Alanine is the most distinctive residue at this site on 7,8-dihydroneopterin aldolase, a folate-pathway enzyme, here from the PVC group of bacteria. It recurs along a helical face, among arginines and acidic residues. The binder was a nanobody (VHH), numbered sequentially rather than by an antibody scheme. All structures and binding outcomes here were computed, and none was measured.

Target sequence: MHDTDRLELLGLEVACIIGDLPEERGREQRLLVDVSLTCDLTAAGASDALRDTVDYAALAAAIRAELRAARCQMIERAAECVARVCLDDPRVRSVRVRVEKQGAVPGLRAAAVTVTRQRGGGPA

Starting nanobody: EVQLVESGGGLVQAGGSLRLSCAASGSISSFYAVGWYRQAPGKQRVVVASITNKGSTWYSNSVKGRFTISRDNAKNTVYLQMNSLKPEDTAVYYCWLWGDGDDFYWGQGTQVTVSS

This is the structural model for those sequences.
Amino acid sequence: MHDTDRLELLGLEVACIIGDLPEERGREQRLLVDVSLTCDLTAAGASDALRDTVDYAALAAAIRAELRAARCQMIERAAECVARVCLDDPRVRSVRVRVEKQGAVPGLRAAAVTVTRQRGGGPA
Amino acid sequence: EVQLVESGGGLVQAGGSLRLSCAASGSISSFYAVGWYRQAPGKQRVVVASITNKGSTWYSNSVKGRFTISRDNAKNTVYLQMNSLKPEDTAVYYCWLWGDGDDFYWGQGTQVTVSS
């Protein structure tokens, strides 16, 4: 029997190029990223050792660097990029990614997408 | 204020090795992470490796087991040891540094070409 444990990175702010408008292609905007990973945390819980769990500090740094490098047009693409980075860690079985862009529409606080991806599942 | 200069690229046969270096200069008060990304001709930029100020590493699956990132704090230099190189590793490799706060810096890139 397998229990599914989760590790979450909440409120990761990334300054990056995002959007398809000409003025957006030269101006950094902030994305808010939330990530929920399913992974087996049994060994880390027993050992109290960092190497037995997903290293969330290293993962957060990789996510930030990926979004800044990718210069995505669509927040859907940004979410896919984050999911790929997470799934490259072999301990991650699945990931739910929420990406939020504020100020996308006048009068709307934010636009957000949520994607769920699993190892060997959906497209990258 | 922070400048990153990559070196160590070149032409190498498949199966060979290269070591890339990234020297950081300027006003570095603190940083969170440094790493490498690459861009192959006509392809998206992808991050391949990173290391945090506490030494935690992350690697893309495409390079895991073959590439090793390391840091020499005394020299403000980051290294990428690339072993068992494949033609698909051909790309311009760029160093990046995530500094204090939101500061993020990129280098100019160094070309790596892997021939069969």
């Amino acid at each position: 029997m397998h229990d599914t444990d989760r590790l979450e990175l909440l409120g990761l702010e990334v300054a990056c190029i995002i959007g398809d408008l000409p003025e957006e292609r030269g101006r950094e905007q902030r994305l808010l990223v939330d990530v929920s990973l399913t992974c087996d945390l049994t060994a880390a819980g027993a050992s109290d050792a960092l190497r037995d769990t997903v290293d969330y500090a290293a993962l957060a740094a990789a996510i930030r660097a990926e979004l800044r490098a990718a210069r995505c047009q669509m927040i859907e693409r940004a979410a896919e990029c984050v999911a790929r980075v997470c799934l490259d860690d072999p301990r991650v079985r699945s990931v739910r990614v929420r990406v939020e862009k504020q100020g996308a529409v006048p009068g709307l606080r934010a636009a957000a997408v949520t994607v769920t991806r699993q190892r060997g599942g959906g497209p990258a | 204020e922070v400048q990153l200069v990559e070196s160590g690229g070149g032409l190498v046969q498949a199966g060979g090795s290269l070591r890339l270096s990234c020297a950081a200069s300027g006003s570095i008060s603190s940083f969170y992470a440094v790493g490498w990304y690459r861009q192959a001709p006509g392809k998206q930029r992808v991050v391949v490796a990173s290391i945090t100020n506490k030494g935690s590493t992350w690697y893309s699956n495409s390079v895991k087991g073959r590439f090793t990132i390391s840091r020499d704090n005394a020299k403000n230099t980051v290294y990428l040891q690339m072993n068992s190189l494949k033609p698909e590793d051909t790309a311009v490799y760029y160093c990046w540094l995530w500094g204090d706060g939101d500061d993020f810096y990129w280098g100019q890139g160094t070309q790596v070409t892997v021939s069969s």

A script chose the swaps. Each variant was built on and compared with the reference, the leading design at that point, initially the starting nanobody.

## Variant 1: A33→K

Binder A33, in CDR1, only grazed target A61. After A33→K, the binder showed a large predicted loss in affinity, and the swap was dropped. No reliable binding pose emerged. A long, charged lysine probably could not fit so close to the helix.

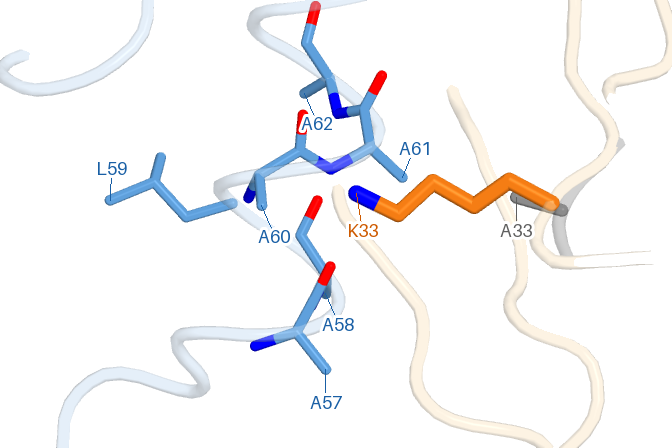
A33→K overlaid on the reference pose near target A58, A61 and A62, with the old side chain gray, the new one orange and target residues blue. Only one of the repeated predictions is pictured each time, with dashes for its possible hydrogen bonds; the text counts only contacts that most of the models share.

## Variant 2: T52→P and D102→H

Binder T52 (CDR2) rested on target A58, and D102 (CDR3) formed a salt bridge with target R30. The variant showed greatly reduced predicted binding and was discarded. Its placement was uncertain. Proline may have distorted CDR2, and histidine removed a negative charge, but the two effects could not be separated.

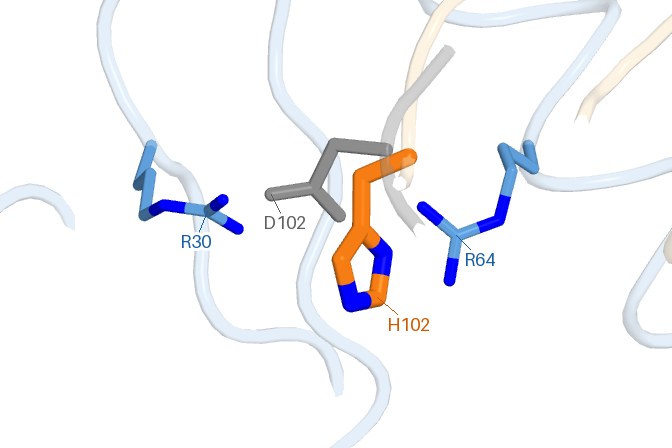
D102→H overlaid on the reference pose, with target R30 and R64.

## Variant 3: Y32→K and F104→D

Binder Y32 (CDR1) lay against target A61, and F104 (CDR3) covered target R64, A65 and R68. Predicted binding after these swaps was stronger, and this became the reference.

K32 made no lasting contact. D104 formed salt bridges with target R64 and R68, while binder D102 lost its bridge to R30. Pairing with the arginines plausibly helped, though neither swap was tested alone.

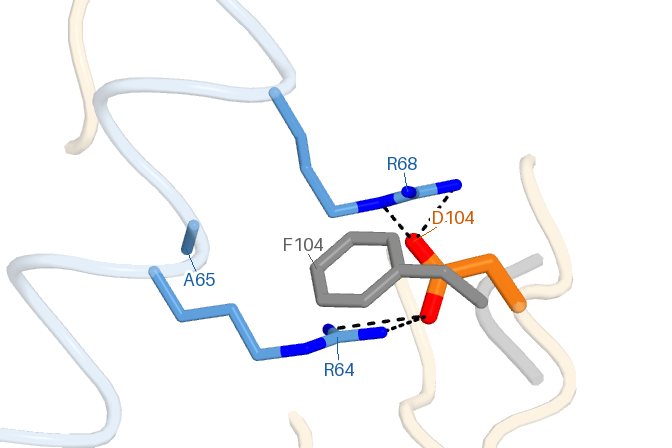
F104→D with target R64, A65 and R68.

## Variant 4: W58→M

Binder W58 (CDR2) sat against target A58, A62 and V85 and hydrogen-bonded to the V85 backbone. With W58→M in place, the target was predicted to be engaged far worse, so tryptophan stayed. The variant had no dependable pose. Methionine is hydrophobic too, but lacks the broad ring and the NH donor, and both probably mattered.

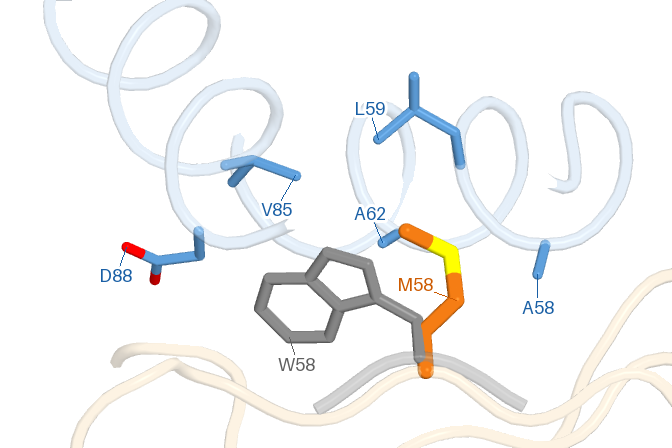
W58→M overlaid on the reference pose, with target A58, A62 and V85.

## Variant 5: T52→V and S56→R

In this reference, binder T52 only brushed target A57, A58 and A61, while S56 (CDR2) hydrogen-bonded to target D55. Introduced together, T52→V and S56→R gave a severely compromised predicted affinity and were not kept. No trustworthy pose was found. Arginine could in principle pair with D55, but its bulk or the loss of threonine's hydroxyl may have outweighed that.

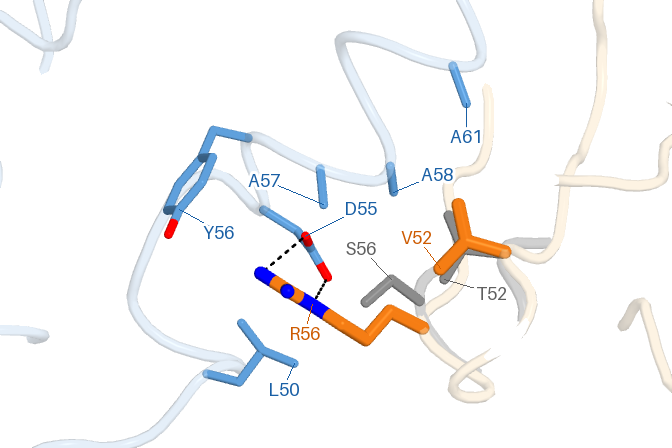
S56→R and T52→V with target D55, A57, A58 and A61.

## Variant 6: S56→G and D104→W

Binder S56 still bonded to target D55, and D104 bridged target R64 and R68. After S56→G and D104→W, the binder showed a predicted gain in affinity and became the reference.

G56 barely reached target D55 and A58. W104 spread over R64, A65 and R68, and binder W58 added contact with target D88. An indole can cover both alanine and the long arginine side chains, which may have repaid the lost salt bridges. Glycine may also have eased the CDR2 turn, so the credit remained undivided.

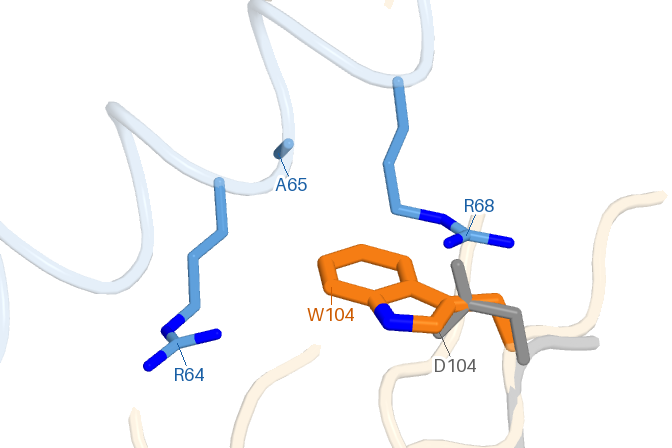
D104→W with target R64, A65 and R68.

## Variant 7: T52→P and W58→I

Binder T52 leaned on target A58. W58 contacted target A62, V85 and D88 and bonded to the V85 backbone. The variant showed sharply reduced predicted binding and was set aside. It could not be placed with confidence. Isoleucine, like methionine, lacks the ring and its donor, though proline may have contributed too.

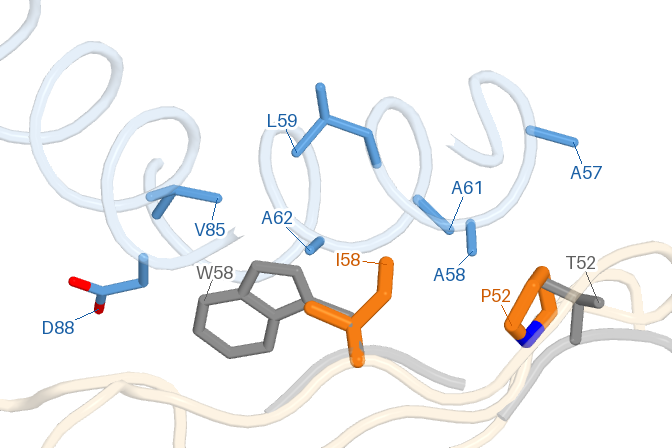
W58→I and T52→P overlaid on the reference pose, with target A58, A62, V85 and D88.

## Variant 8: T52→S

Binder T52 again started against target A58. Predicted binding after T52→S was much weaker, and threonine was retained.

S52 met target A57 instead. Binder S50 gained a hydrogen bond to the A58 backbone, W58 gained contact with A58, and K64 met target P90, but binder N61 and K64 lost their hydrogen bonds to target D88. Threonine's methyl group may have helped to hold CDR2 in register along the helix.

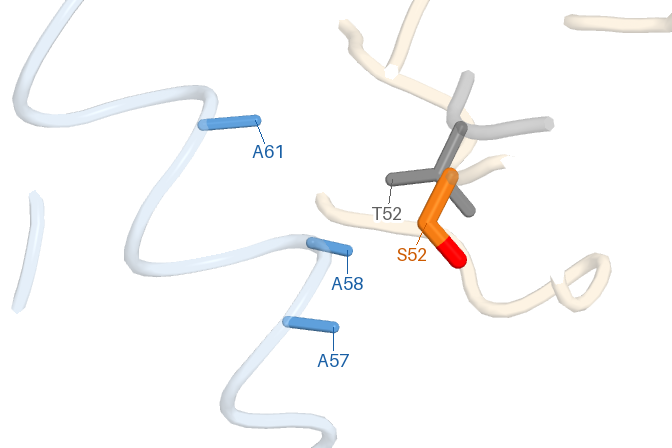
T52→S with target A57, A58 and A61.

## Variant 9: Y59→F and D102→L

Binder Y59 (CDR2) had only slight contact with target D88, as did D102 with target A15. With Y59→F and D102→L in place, modelled engagement was worse than the reference's, and both were dropped.

The new residues remained peripheral, L102 also skimming target R68, and binder W58 lost contact with D88. These small changes did not clearly explain the result, although removing an acid near arginines may have been costly.

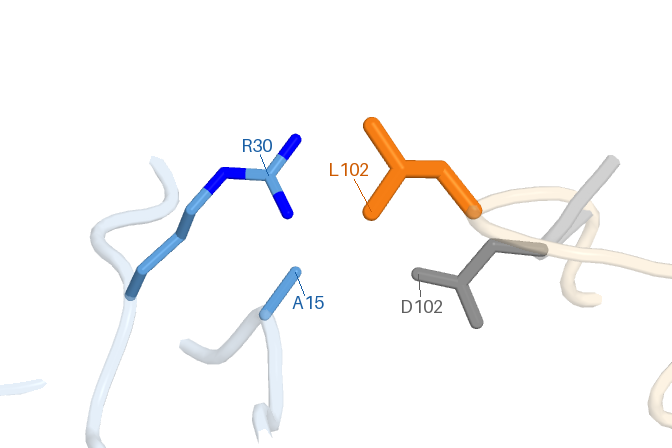
D102→L with target A15 and R30.

## Variant 10: G56→S and D102→N

Binder G56 lightly touched target D55 and A58, and D102 grazed target A15. Introduced into the binder, G56→S and D102→N badly compromised predicted affinity, leaving the reference unchanged.

S56 recovered its hydrogen bond to D55, N102 had no persistent contact, and binder N61 lost its bond to target D88. The restored bond did not ensure a gain. Losing glycine's flexibility or aspartate's charge could have been responsible.

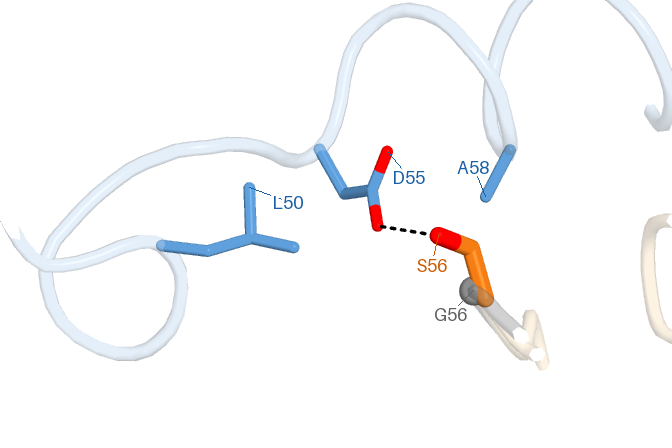
G56→S with target L50, D55 and A58.

## Variant 11: S50→N

Binder S50 (CDR2) barely reached target A62. After S50→N, the binder showed a gain in computed affinity and became the reference.

N50 hydrogen-bonded to the backbone of target A58 and settled against A62. Binder T52 gained contact with target A57 and W58 with A58, although N61 lost its bond to D88. Alanines leave the helix backbone accessible, and asparagine was probably long enough to bond there while filling the space beside A62.

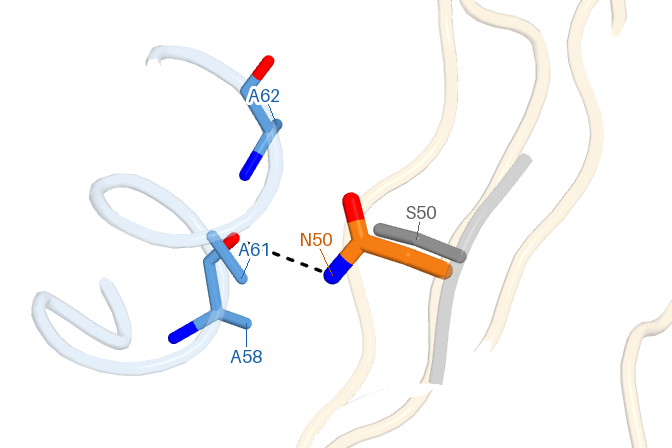
S50→N with target A58, A61 and A62.

## Variant 12: N50→D and T57→G

Binder N50 held the target A58 backbone and touched A62, while T57 (CDR2) skimmed target D55 and A58. The variant showed far poorer predicted binding and was not adopted. No convincing pose resulted. Aspartate normally cannot donate a hydrogen bond and would bury a charge among alanines; glycine may also have loosened CDR2.

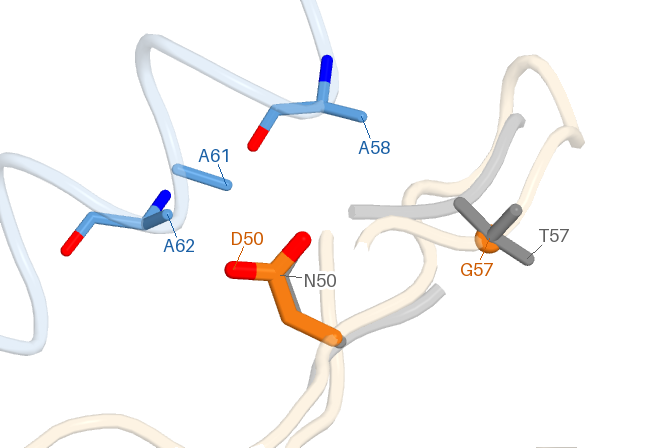
N50→D and T57→G overlaid on the reference pose, with target A58, A61 and A62.

## Variant 13: G56→Y and W58→M

Binder G56 brushed target D55 and A58. W58 covered target A58, L59, A62 and V85 and bonded to the V85 backbone. Binding after G56→Y and W58→M was predicted to be much weaker, so neither was kept.

The tyrosine reached target L50, D55 and A57, while methionine kept A58, L59 and A62 but lost V85. The framework contacts shifted too: binder R45 gained a salt bridge with target E66, while Y37 left target A69 and Q44 left A70. The added contacts apparently could not replace the tryptophan.

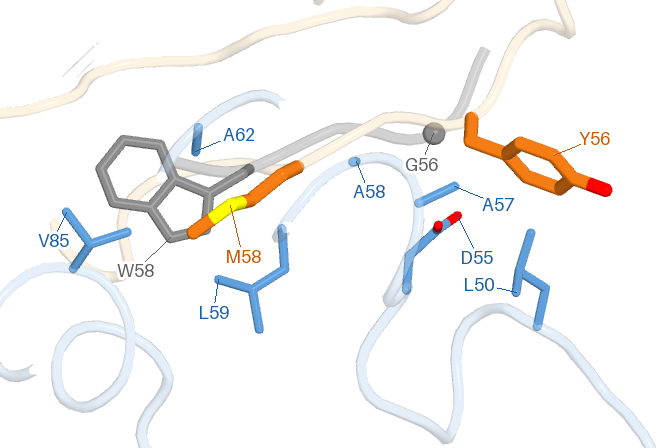
W58→M and G56→Y with target L50, D55, A58, A62 and V85.

## Variant 14: N50→I and T52→V

Binder N50 bonded to the target A58 backbone beside A62, and T52 lay on target A57 and A58. With N50→I and T52→V in place, the target was predicted to be engaged less well, and the reference stood.

I50 contacted A61 and A62 without the hydrogen bond, and V52 kept only A58. Even against alanines, hydrophobic contact seemed not to make up for the lost polar groups.

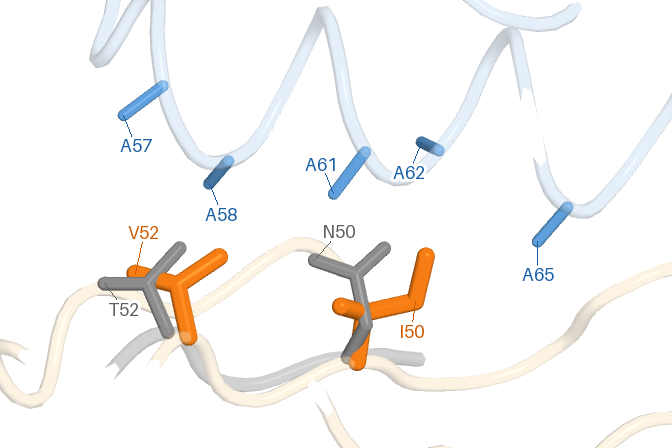
N50→I and T52→V with target A57, A58, A61 and A62.

## Variant 15: N50→S and W104→F

Binder N50 engaged target A58 and A62, and W104 spanned target R64, A65 and R68. Introduced together, N50→S and W104→F lowered predicted affinity and were dropped.

S50 only grazed A58 and A62, and binder T52 lost target A57. F104 kept A65 and R68 but not R64, which formed a salt bridge with binder D102. Undoing variant 11 could account for the loss, so the smaller ring's share was unclear.

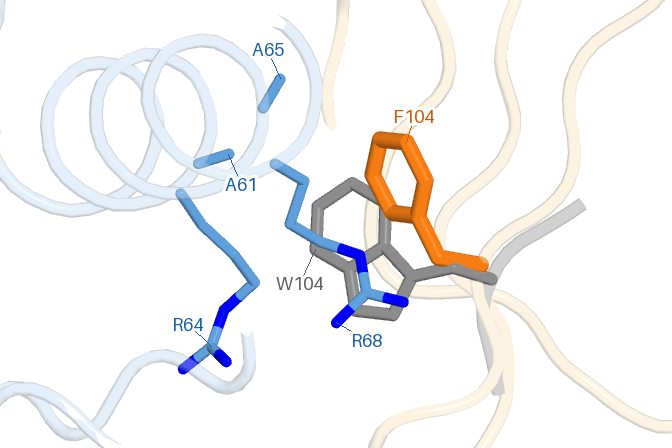
W104→F with target R64, A65 and R68.

## Variant 16: A33→F

Binder A33 made only glancing contact with target A61. After A33→F, the binder showed a large loss in predicted affinity, and alanine stayed. No reliable pose was obtained. Since a charged and a hydrophobic replacement fared alike, size was the likely problem.

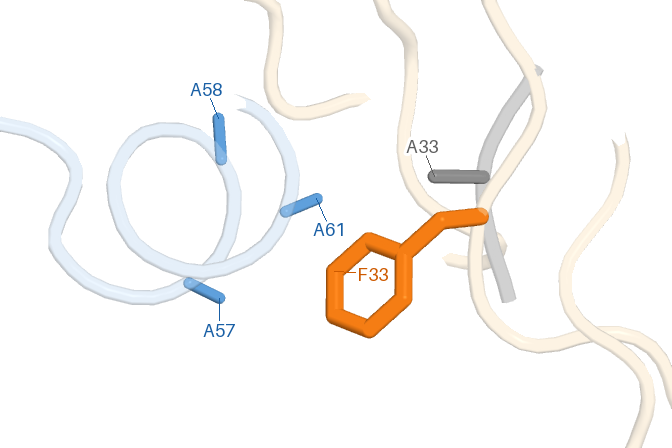
A33→F overlaid on the reference pose, with target A57, A58 and A61.

## What the predictions favor

The best design was variant 11, which differed from the start by Y32→K, S50→N, S56→G and F104→W. It had a confidently modelled interface and was predicted to bind far better than the starting nanobody.

Final nanobody: EVQLVESGGGLVQAGGSLRLSCAASGSISSFKAVGWYRQAPGKQRVVVANITNKGGTWYSNSVKGRFTISRDNAKNTVYLQMNSLKPEDTAVYYCWLWGDGDDWYWGQGTQVTVSS

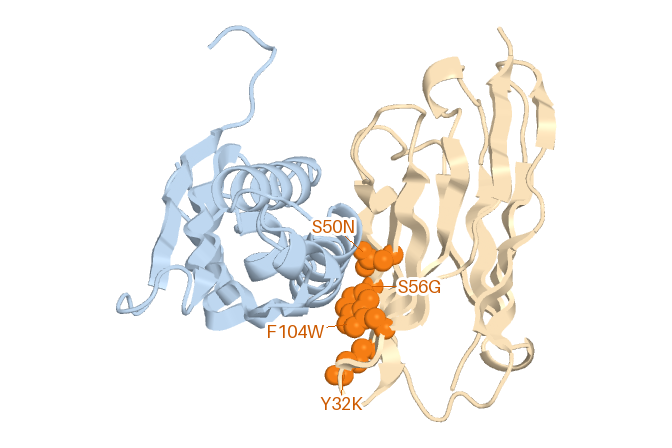
The final complex, with the target pale blue, the binder pale orange and side chains that differ from the start as orange spheres.

The predictions favored a close-fitting CDR2 along the alanine-rich helix. Single swaps supported tryptophan at binder position 58, covering target A58 to A62 and bonding to the V85 backbone; asparagine at 50, bonding to the A58 backbone; and threonine at 52, against A57 and A58. Position 33 favored a small side chain.

Paired swaps gave softer support for glycine at binder position 56, aspartate at 102 near the target's arginines, and tryptophan at 104 across R64, A65 and R68. Binder W96, W98 and W106 and the framework residues Y37, Q44, R45 and V47 lined the helix from target A61 to A70, but were never varied.

The predictions argued against bulk at binder position 33, aliphatic replacements for W58, and trimming T52 to serine. Less certainly, they disfavored a charged or purely hydrophobic residue at 50, proline or valine at 52, large side chains at 56, and removing the charge at 102.